Substitutions in a minibinder against odorant binding protein 5

The surface covered by this binder was mostly helical, with methionines and other nonpolar side chains lying among glutamines, lysines and a few loop residues. It belonged to odorant binding protein 5 from Acrididae, the family of grasshoppers and locusts. Structures and binding effects alike came from computational predictions, and none was measured.

Target sequence: MDKGTTAALTASLLIVVAAVHTQALSLEQLRQTSKIVRNMCLKKTSVDLALVEGIQEGKFPDDQNLKCYMKCCMGAMQVLRQGRYNVNAAKNQAEKMLPPDLKDRFIAMLDACSDQAVGEDDCEMAYQLTKCSYEADKEIFLFP

Starting binder sequence: SAAAREAILLKKMEKEVEELLVIAMGLDSDGPEVIRRKMEAVGEKYNTPNLQQMVRLAKIFFLN

Predicted starting complex, target first:
């Protein structure tokens, strides 16, 4: 390839990398957006921050404030509202936000847990859904 | 620096988005059109490509 072709390919790759970089920043943007949910739900519940920080490590003690924090987060993200586990809303969000390989795993996790939405207490329902999601795929599990 | 200024803008935007999310959570229906339009205005106010993309994600998460 001559120098003119190399320069044109380099310029095209930089444009593609910038576009991909904008799309790749979606994971960091998801983390920063999750921080908004965490801040709100910490204010709305009496949960101990140490318990919230344990969620990502798979620590799910039987603490009512933690369960209601999980409900607040799922409600903010439209996944659990008014006693309804809206798996279709969660799938739609995944389709709009996640790269294809993460999307398929996230949808599989949602399907694996769709029958855990049982009980009369929304906080308990959120707790069971969170535990199921962590066990279904620990590597993609991400909670506010 | 430009990165430091972006971080300051990010914190301001996060607070504005949080305030809209609190209002949206207080409505039984998922976000009326007014809240969605206010979120769009936040994206125009914080108009770097990264911050606009974050507002787009917030609309998907909170107002879909």
């Amino acid at each position: 390839m001559d120098k003119g072709t190399t320069a044109a390919l380099t310029a095209s790759l930089l444009i593609v990398v910038a576009a991909v970089h904008t799309q790749a920043l979606s994971l960091e943007q998801l983390r920063q957006t999750s921080k908004i949910v965490r801040n709100m739900c910490l204010k709305k519940t009496s949960v101990d921050l140490a318990l919230v920080e344990g969620i990502q490590e798979g620590k799910f003690p039987d603490d009512q404030n933690l369960k209601c924090y999980m409900k607040c987060c799922m409600g903010a993200m439209q996944v659990l509202r008014q006693g309804r586990y809206n798996v279709n809303a969660a799938k739609n969000q995944a389709e709009k936000m996640l790269p294809p390989d993460l999307k398929d795993r996230f949808i599989a996790m949602l399907d694996a847990c769709s029958d855990q939405a049982v009980g009369e207490d929304d906080c308990e329902m959120a707790y069971q859904l969170t535990k199921c999601s962590y066990e279904a795929d620990k590597e993609i599990f991400l909670f506010p | 620096s430009a990165a430091a200024r972006e971080a300051i803008l990010l914190k301001k935007m996060e607070k504005e988005v949080e305030e809209l999310l609190v209002i949206a959570m207080g409505l039984d229906s998922d976000g009326p059109e007014v809240i969605r339009r206010k979120m769009e205005a936040v994206g125009e106010k914080y108009n770097t490509p990264n911050l606009q993309q974050m507002v787009r994600l917030a609309k998907i998460f909170f107002l879909n």

The 64-residue binder faced the target with two helices. Helix 1 ran along target Ile36 and Met40, while helix 3 reached from target Gln29 to Met77, Gln93 and Met97. Each step made one or more substitutions in the parent sequence, meaning the best binder up to that point.

Step 1. Changing Glu14 to Asp, Gly31 to Ser and Phe61 to Met was predicted to impair binding severely. In the parent, Phe61 on helix 3 lay against target Leu30, Thr33, Met77 and Met97, and Glu14 on helix 1 formed a salt bridge with target Lys35. Gly31 on helix 2 had no lasting contact. Losing the aromatic ring was a plausible cause, but the variant could not be placed reliably on the target and the three effects could not be separated.

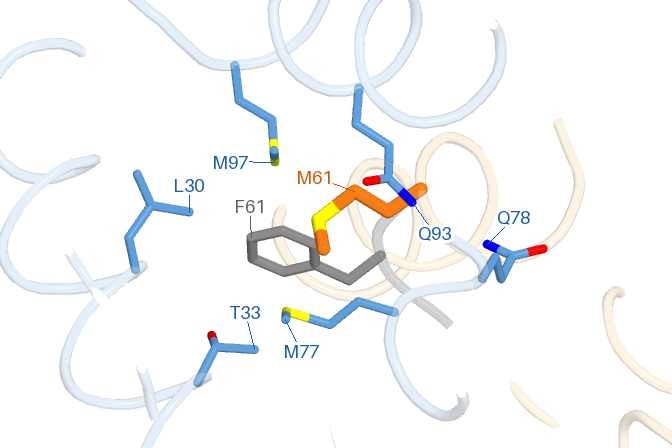
Phe61 to Met, overlaid on the parent's pose near target Leu30, Thr33, Met77 and Met97, with the old side chain gray, the new one orange and target residues blue. These views use one predicted model apiece and draw its polar contacts as dashes; the discussion ignores those that don't recur across predictions.

Step 2. With Asp30 to Asn and Met54 to Ser, predicted affinity decreased sharply. Asp30 on helix 2 had no regular partner, whereas Met54 on helix 3 rested on target Gln32. A small, polar serine may have covered that spot poorly, although no dependable model of the complex emerged to show it.

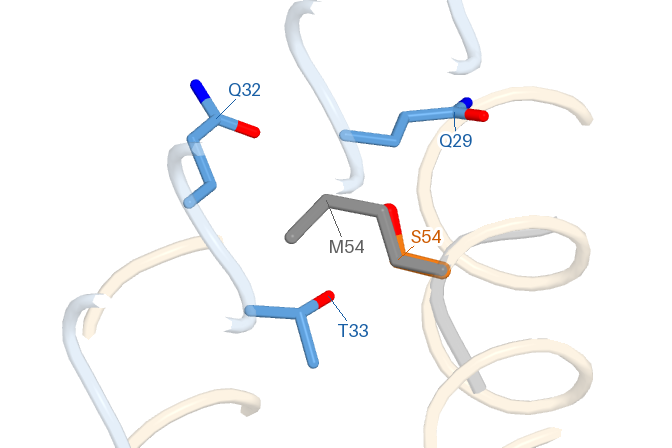
Met54 to Ser, overlaid on the parent's pose beside target Gln29, Gln32 and Thr33.

Step 3. The pairing of Glu14 to Asp and Met54 to Ile underperformed badly in silico. The original residues had touched target Lys35, Ile36 and Gln32, and the variant's position was too uncertain to assign new contacts. Aspartate keeps glutamate's charge and isoleucine stays nonpolar, so even chemically conservative substitutions were costly in this combination.

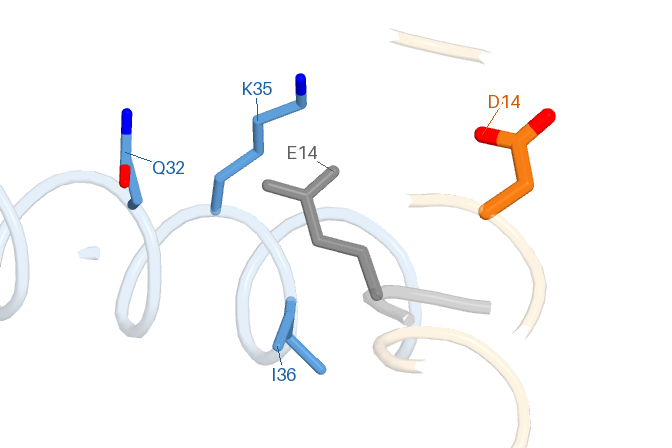
Glu14 to Asp, overlaid on the parent's pose beside target Gln32, Lys35 and Ile36.

Step 4. Pro32 to Lys, made alone, greatly decreased predicted affinity. This helix 2 proline had no consistent contact with the target, and the variant had no well-defined binding position. The contacts did not explain the loss.

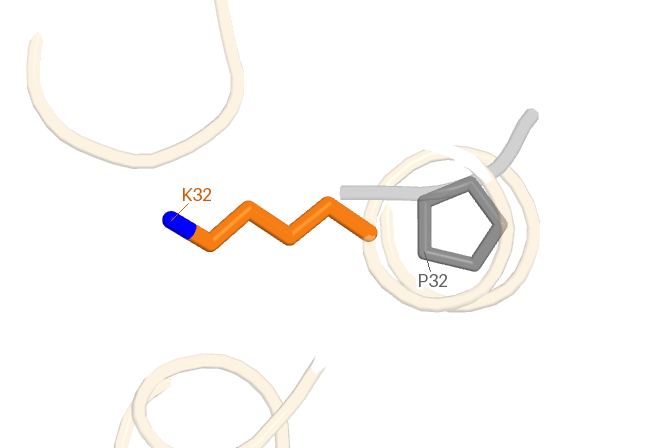
Pro32 to Lys, with no target residue near enough to be drawn.

Step 5. Substituting Arg56 to Ile on helix 3 was predicted to impair binding heavily. The arginine had only grazed target Lys96, and the isoleucine variant could not be positioned with confidence. A long, polar side chain may have suited this edge of the interface, but so light a contact hardly accounted for the drop. The starting design remained the parent sequence.

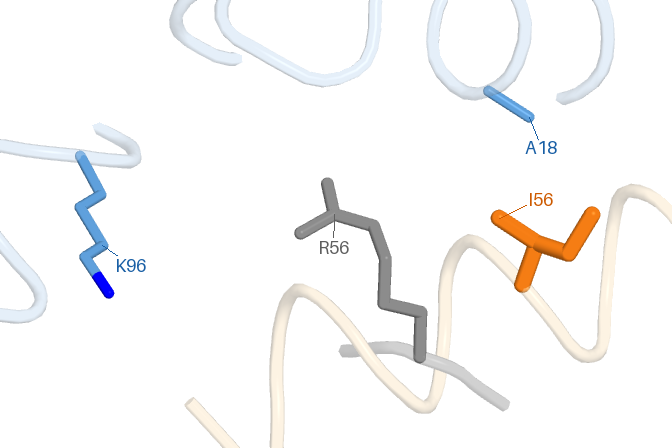
Arg56 to Ile, with target Ala18 and Lys96.

Step 6. A variant combining Pro32 to Lys, Met54 to Ile and Leu57 to Gly outperformed the parent by a wide margin in silico. Lys32 had no stable contact, while Ile54 lay against target Gln29 as well as Gln32. Leu57 had pressed on target Gln29 and Met97, and the glycine only brushed target Leu25, Thr33 and Met97. Nearby, binder Gln53 and Arg56 gained hydrogen bonds to the target backbone at Ala24 and Gln23, respectively. On helix 1, Met25 reached target Lys44 and Leu21 lost its close packing. Removing the bulk of Leu57 may have let helix 3 settle differently, but that change was never tested alone. Its two companions had each appeared in a losing variant, which suggested that context mattered. All three were carried forward.

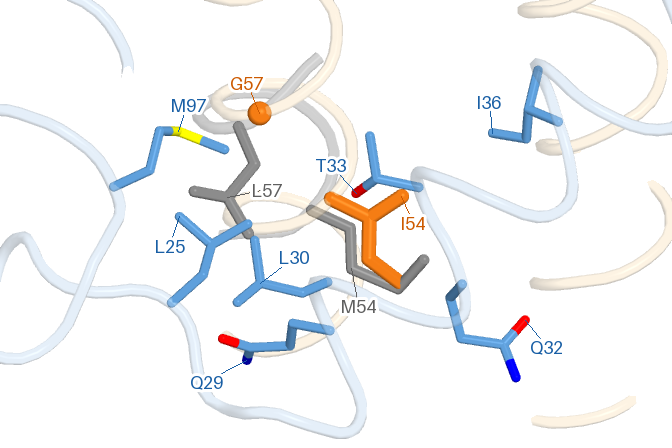
Met54 to Ile and Leu57 to Gly, with target residues including Leu25, Gln29, Gln32, Thr33 and Met97.

Step 7. After Phe62 to Ile on helix 3, predicted affinity increased markedly. The phenylalanine had leaned on target Val37, Ala76 and Met77, whereas isoleucine made only light contact with target Ala76 and Gln78. Neighboring binder Phe61 picked up target Val37 while giving up packing against Leu30 and Gln93. Binder Ile54 reached target Thr33, and binder Lys32 met target Gln78. A less bulky nonpolar residue probably allowed the surrounding side chains to fit better. Ile62 joined the parent sequence.

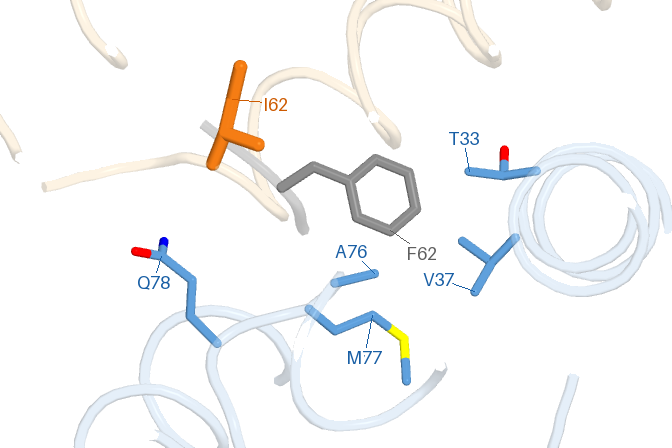
Phe62 to Ile, with target Thr33, Val37, Ala76, Met77 and Gln78.

Step 8. Ile54 to Thr together with Arg56 to Tyr was predicted to impair binding greatly. Ile54 had covered target Gln29, Gln32 and Thr33, and Arg56 had hydrogen-bonded to the backbone of target Gln23 and Lys96. Threonine offers less nonpolar surface, and tyrosine lacks arginine's several hydrogen bond donors. Either could have mattered, but the variant gave no trustworthy arrangement to inspect.

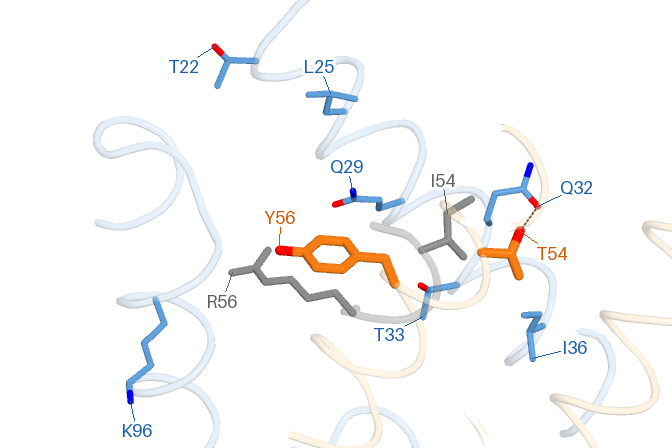
Arg56 to Tyr and Ile54 to Thr, with target residues including Gln29, Gln32, Thr33 and Lys96.

Step 9. Two helix 1 substitutions, Glu14 to Ser and Leu21 to Gly, were predicted to improve binding. By now Glu14 had no salt bridge with target Lys35, and serine preserved its remaining contact with target Ile36. Leu21 had merely skimmed target Ile36, Val37 and Met40, and glycine stayed in faint contact with Met40. Binder Glu18 moved its packing from target Met40 to Ile36 and gained a hydrogen bond to Asn39, while binder Leu10 settled against target Gln32. Trimming two lightly used side chains may have helped the helix seat itself, though neither could be credited separately. Both were kept.

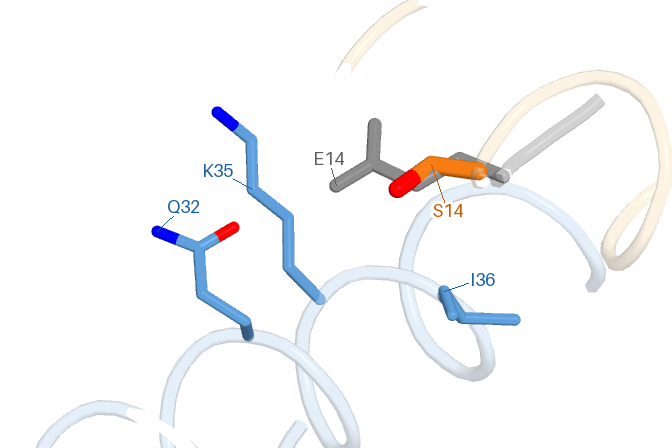
Glu14 to Ser, with target Gln32, Lys35 and Ile36.

Step 10. With Gly21 to Met, Met25 to Asp and Ile62 to Glu, the design underperformed severely in silico. The binder adopted another pose, in which Met21 lay on target Asn39, Met40 and Lys43. Asp25 formed a salt bridge with target Lys43, replacing the methionine's packing against target Met40, Lys44 and Ala76. Ile62 had by then been touching target Met40 and making a backbone hydrogen bond to Gln78, but Glu62 held no contact. Putting two charges where nonpolar residues had covered target Met40 was a likely cost.

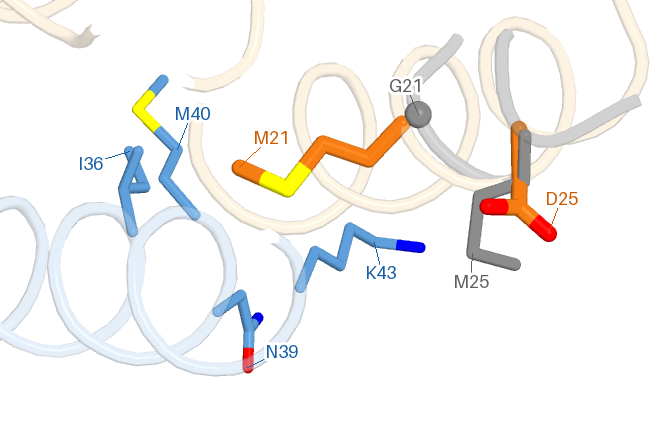
Met25 to Asp and Gly21 to Met, with the parent overlaid on the new pose near target Ile36, Asn39, Met40 and Lys43.

Step 11. Val22 to Glu on helix 1 left predicted affinity essentially unchanged. Glutamate retained the valine's contact with target Met40 and added packing and a salt bridge with target Lys43. However, binder Glu18 lost its own bridge to that lysine, so one ion pair appeared simply to replace another. The parent kept Val22.

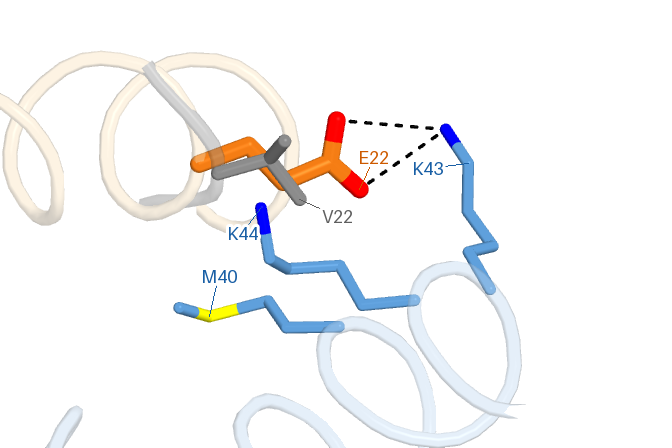
Val22 to Glu, with target Met40, Lys43 and Lys44.

Step 12. The Ile62 to Met variant performed about as well as the parent in silico. Both residues rested against target Met40 and made a backbone hydrogen bond to target Gln78. The position seemed to accept a medium-sized nonpolar side chain whether branched or not, and Ile62 stayed.

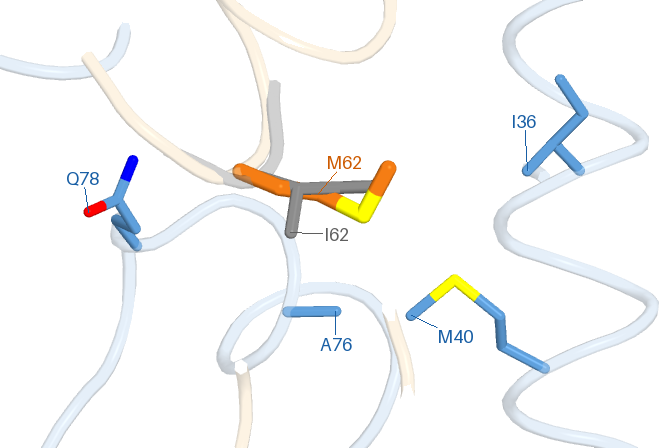
Ile62 to Met, with target Ile36, Met40, Ala76 and Gln78.

Step 13. Ala58 to Gly, Ile60 to Met and Asn64 to Gln together decreased predicted affinity steeply. In the parent, Ala58 lightly touched target Thr33, Ile60 sat against target Gln93, Lys96 and Met97, and the terminal Asn64 made a backbone hydrogen bond to target Gln78. The variant bound in a different arrangement, with none of the new residues steadily engaged. Glycine may have loosened helix 3, or methionine may have fitted less well than the compact isoleucine.

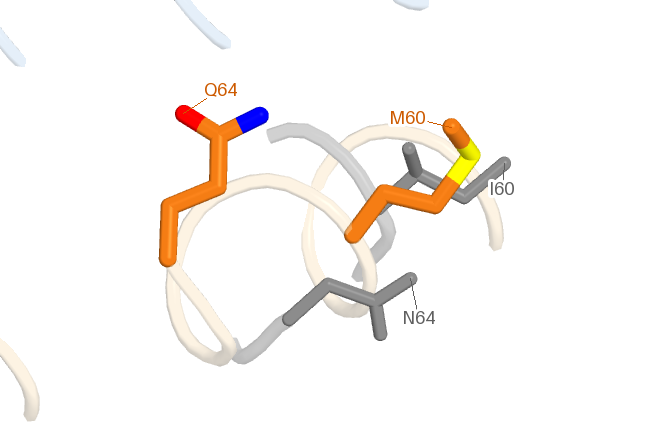
Ile60 to Met and Asn64 to Gln, with the parent overlaid on the new pose and no target residue near enough to be drawn.

Step 14. Introducing Glu19 to Lys, Arg56 to Glu and Phe61 to Arg was predicted to impair binding drastically. Phe61 had nestled among target Thr33, Met77, Gln93 and Met97, but in the altered pose Arg61 lay on target Leu13 and Val17. Glu56 lost the arginine's hydrogen bonds, and position 19, formerly just within reach of target Lys43, made a backbone hydrogen bond to target Gln29. A charge probably suited the methionine-rich patch poorly, and glutamate could not stand in for arginine as a donor.

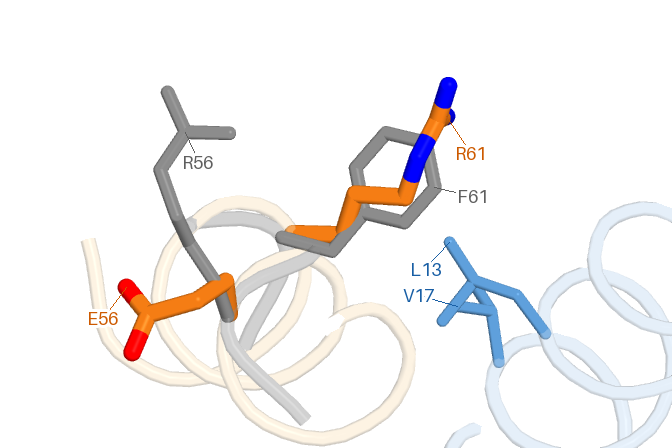
Phe61 to Arg and Arg56 to Glu, with the parent overlaid on the new pose near target Leu13 and Val17.

Step 15. A design carrying Glu18 to Phe, Ile60 to Asp and Phe61 to Trp greatly underperformed in silico. The binder shifted, leaving Phe18 on target Ala19, Val20 and Gln23, without the glutamate's bonds to target Asn39 and Lys43. Asp60 had no steady partner, and Trp61 met target Val17 instead of Met77 and Met97. Keeping an aromatic ring at position 61 was thus not enough, although tryptophan's bulk could not be judged apart from the other changes.

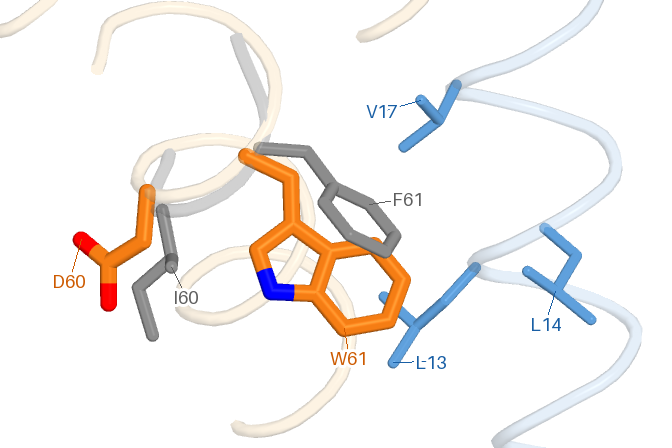
Phe61 to Trp and Ile60 to Asp, with the parent overlaid on the new pose near target Leu13, Leu14 and Val17.

Step 16. Following Leu10 to Ser, Glu19 to Lys and Gln53 to Val, predicted affinity decreased by a large margin. Leu10 had rested on target Gln32, and Gln53 had touched target Gln29 while hydrogen-bonding to the backbone of Gln23. In the changed pose, neither replacement held a contact, and Lys19 again made a backbone hydrogen bond to target Gln29. The lost contacts may have been responsible, as may a new positive charge near target Lys43.

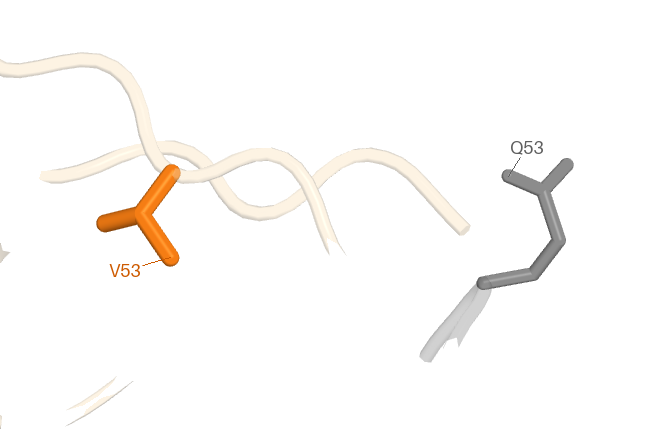
Gln53 to Val, with the parent overlaid on the new pose and no target residue near enough to be drawn.

The best design was the one from step 9, which far outperformed the start in silico and had a confidently predicted interface. It carried Glu14 to Ser, Leu21 to Gly, Pro32 to Lys, Met54 to Ile, Leu57 to Gly and Phe62 to Ile.

Final binder sequence: SAAAREAILLKKMSKEVEELGVIAMGLDSDGKEVIRRKMEAVGEKYNTPNLQQIVRGAKIFILN

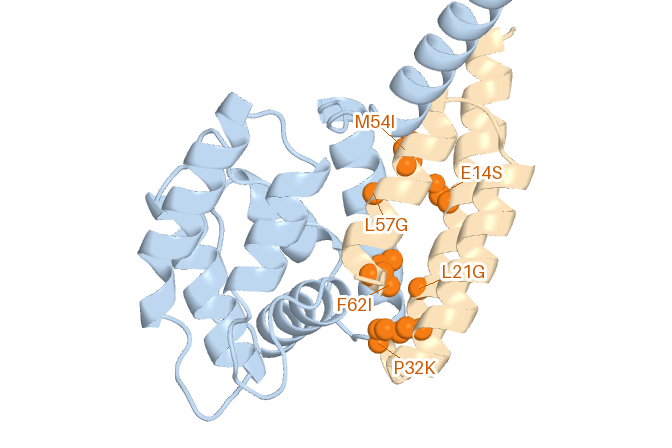
The whole final complex, with the target pale blue, the binder pale orange and the side chains that differ from the start as orange spheres.

Against this target, the predictions favored a nonpolar center on binder helix 3, with Phe61 against target Met77 and Met97, Ile60 beside it, and Ile54 over target Gln29 and Gln32. The cleanest evidence concerned binder position 62, where isoleucine did much better than phenylalanine and methionine did about as well as isoleucine. Around this center, the favored designs used polar side chains, with binder Gln53 and Arg56 bonding to the target backbone and binder Asn50 to target Gln29.

On helix 1, the predictions favored covering target Ile36 and Met40 with binder Val17, Val22 and Met25, and giving target Lys43 an acidic partner at binder position 18 or 22. Small residues at binder positions 14, 21 and 57 did well in the combinations tried. Changes to avoid included replacing Arg56 or Phe61 and placing charges at binder positions 25, 60 or 62, although only the Arg56 warning was backed by a substitution tested alone.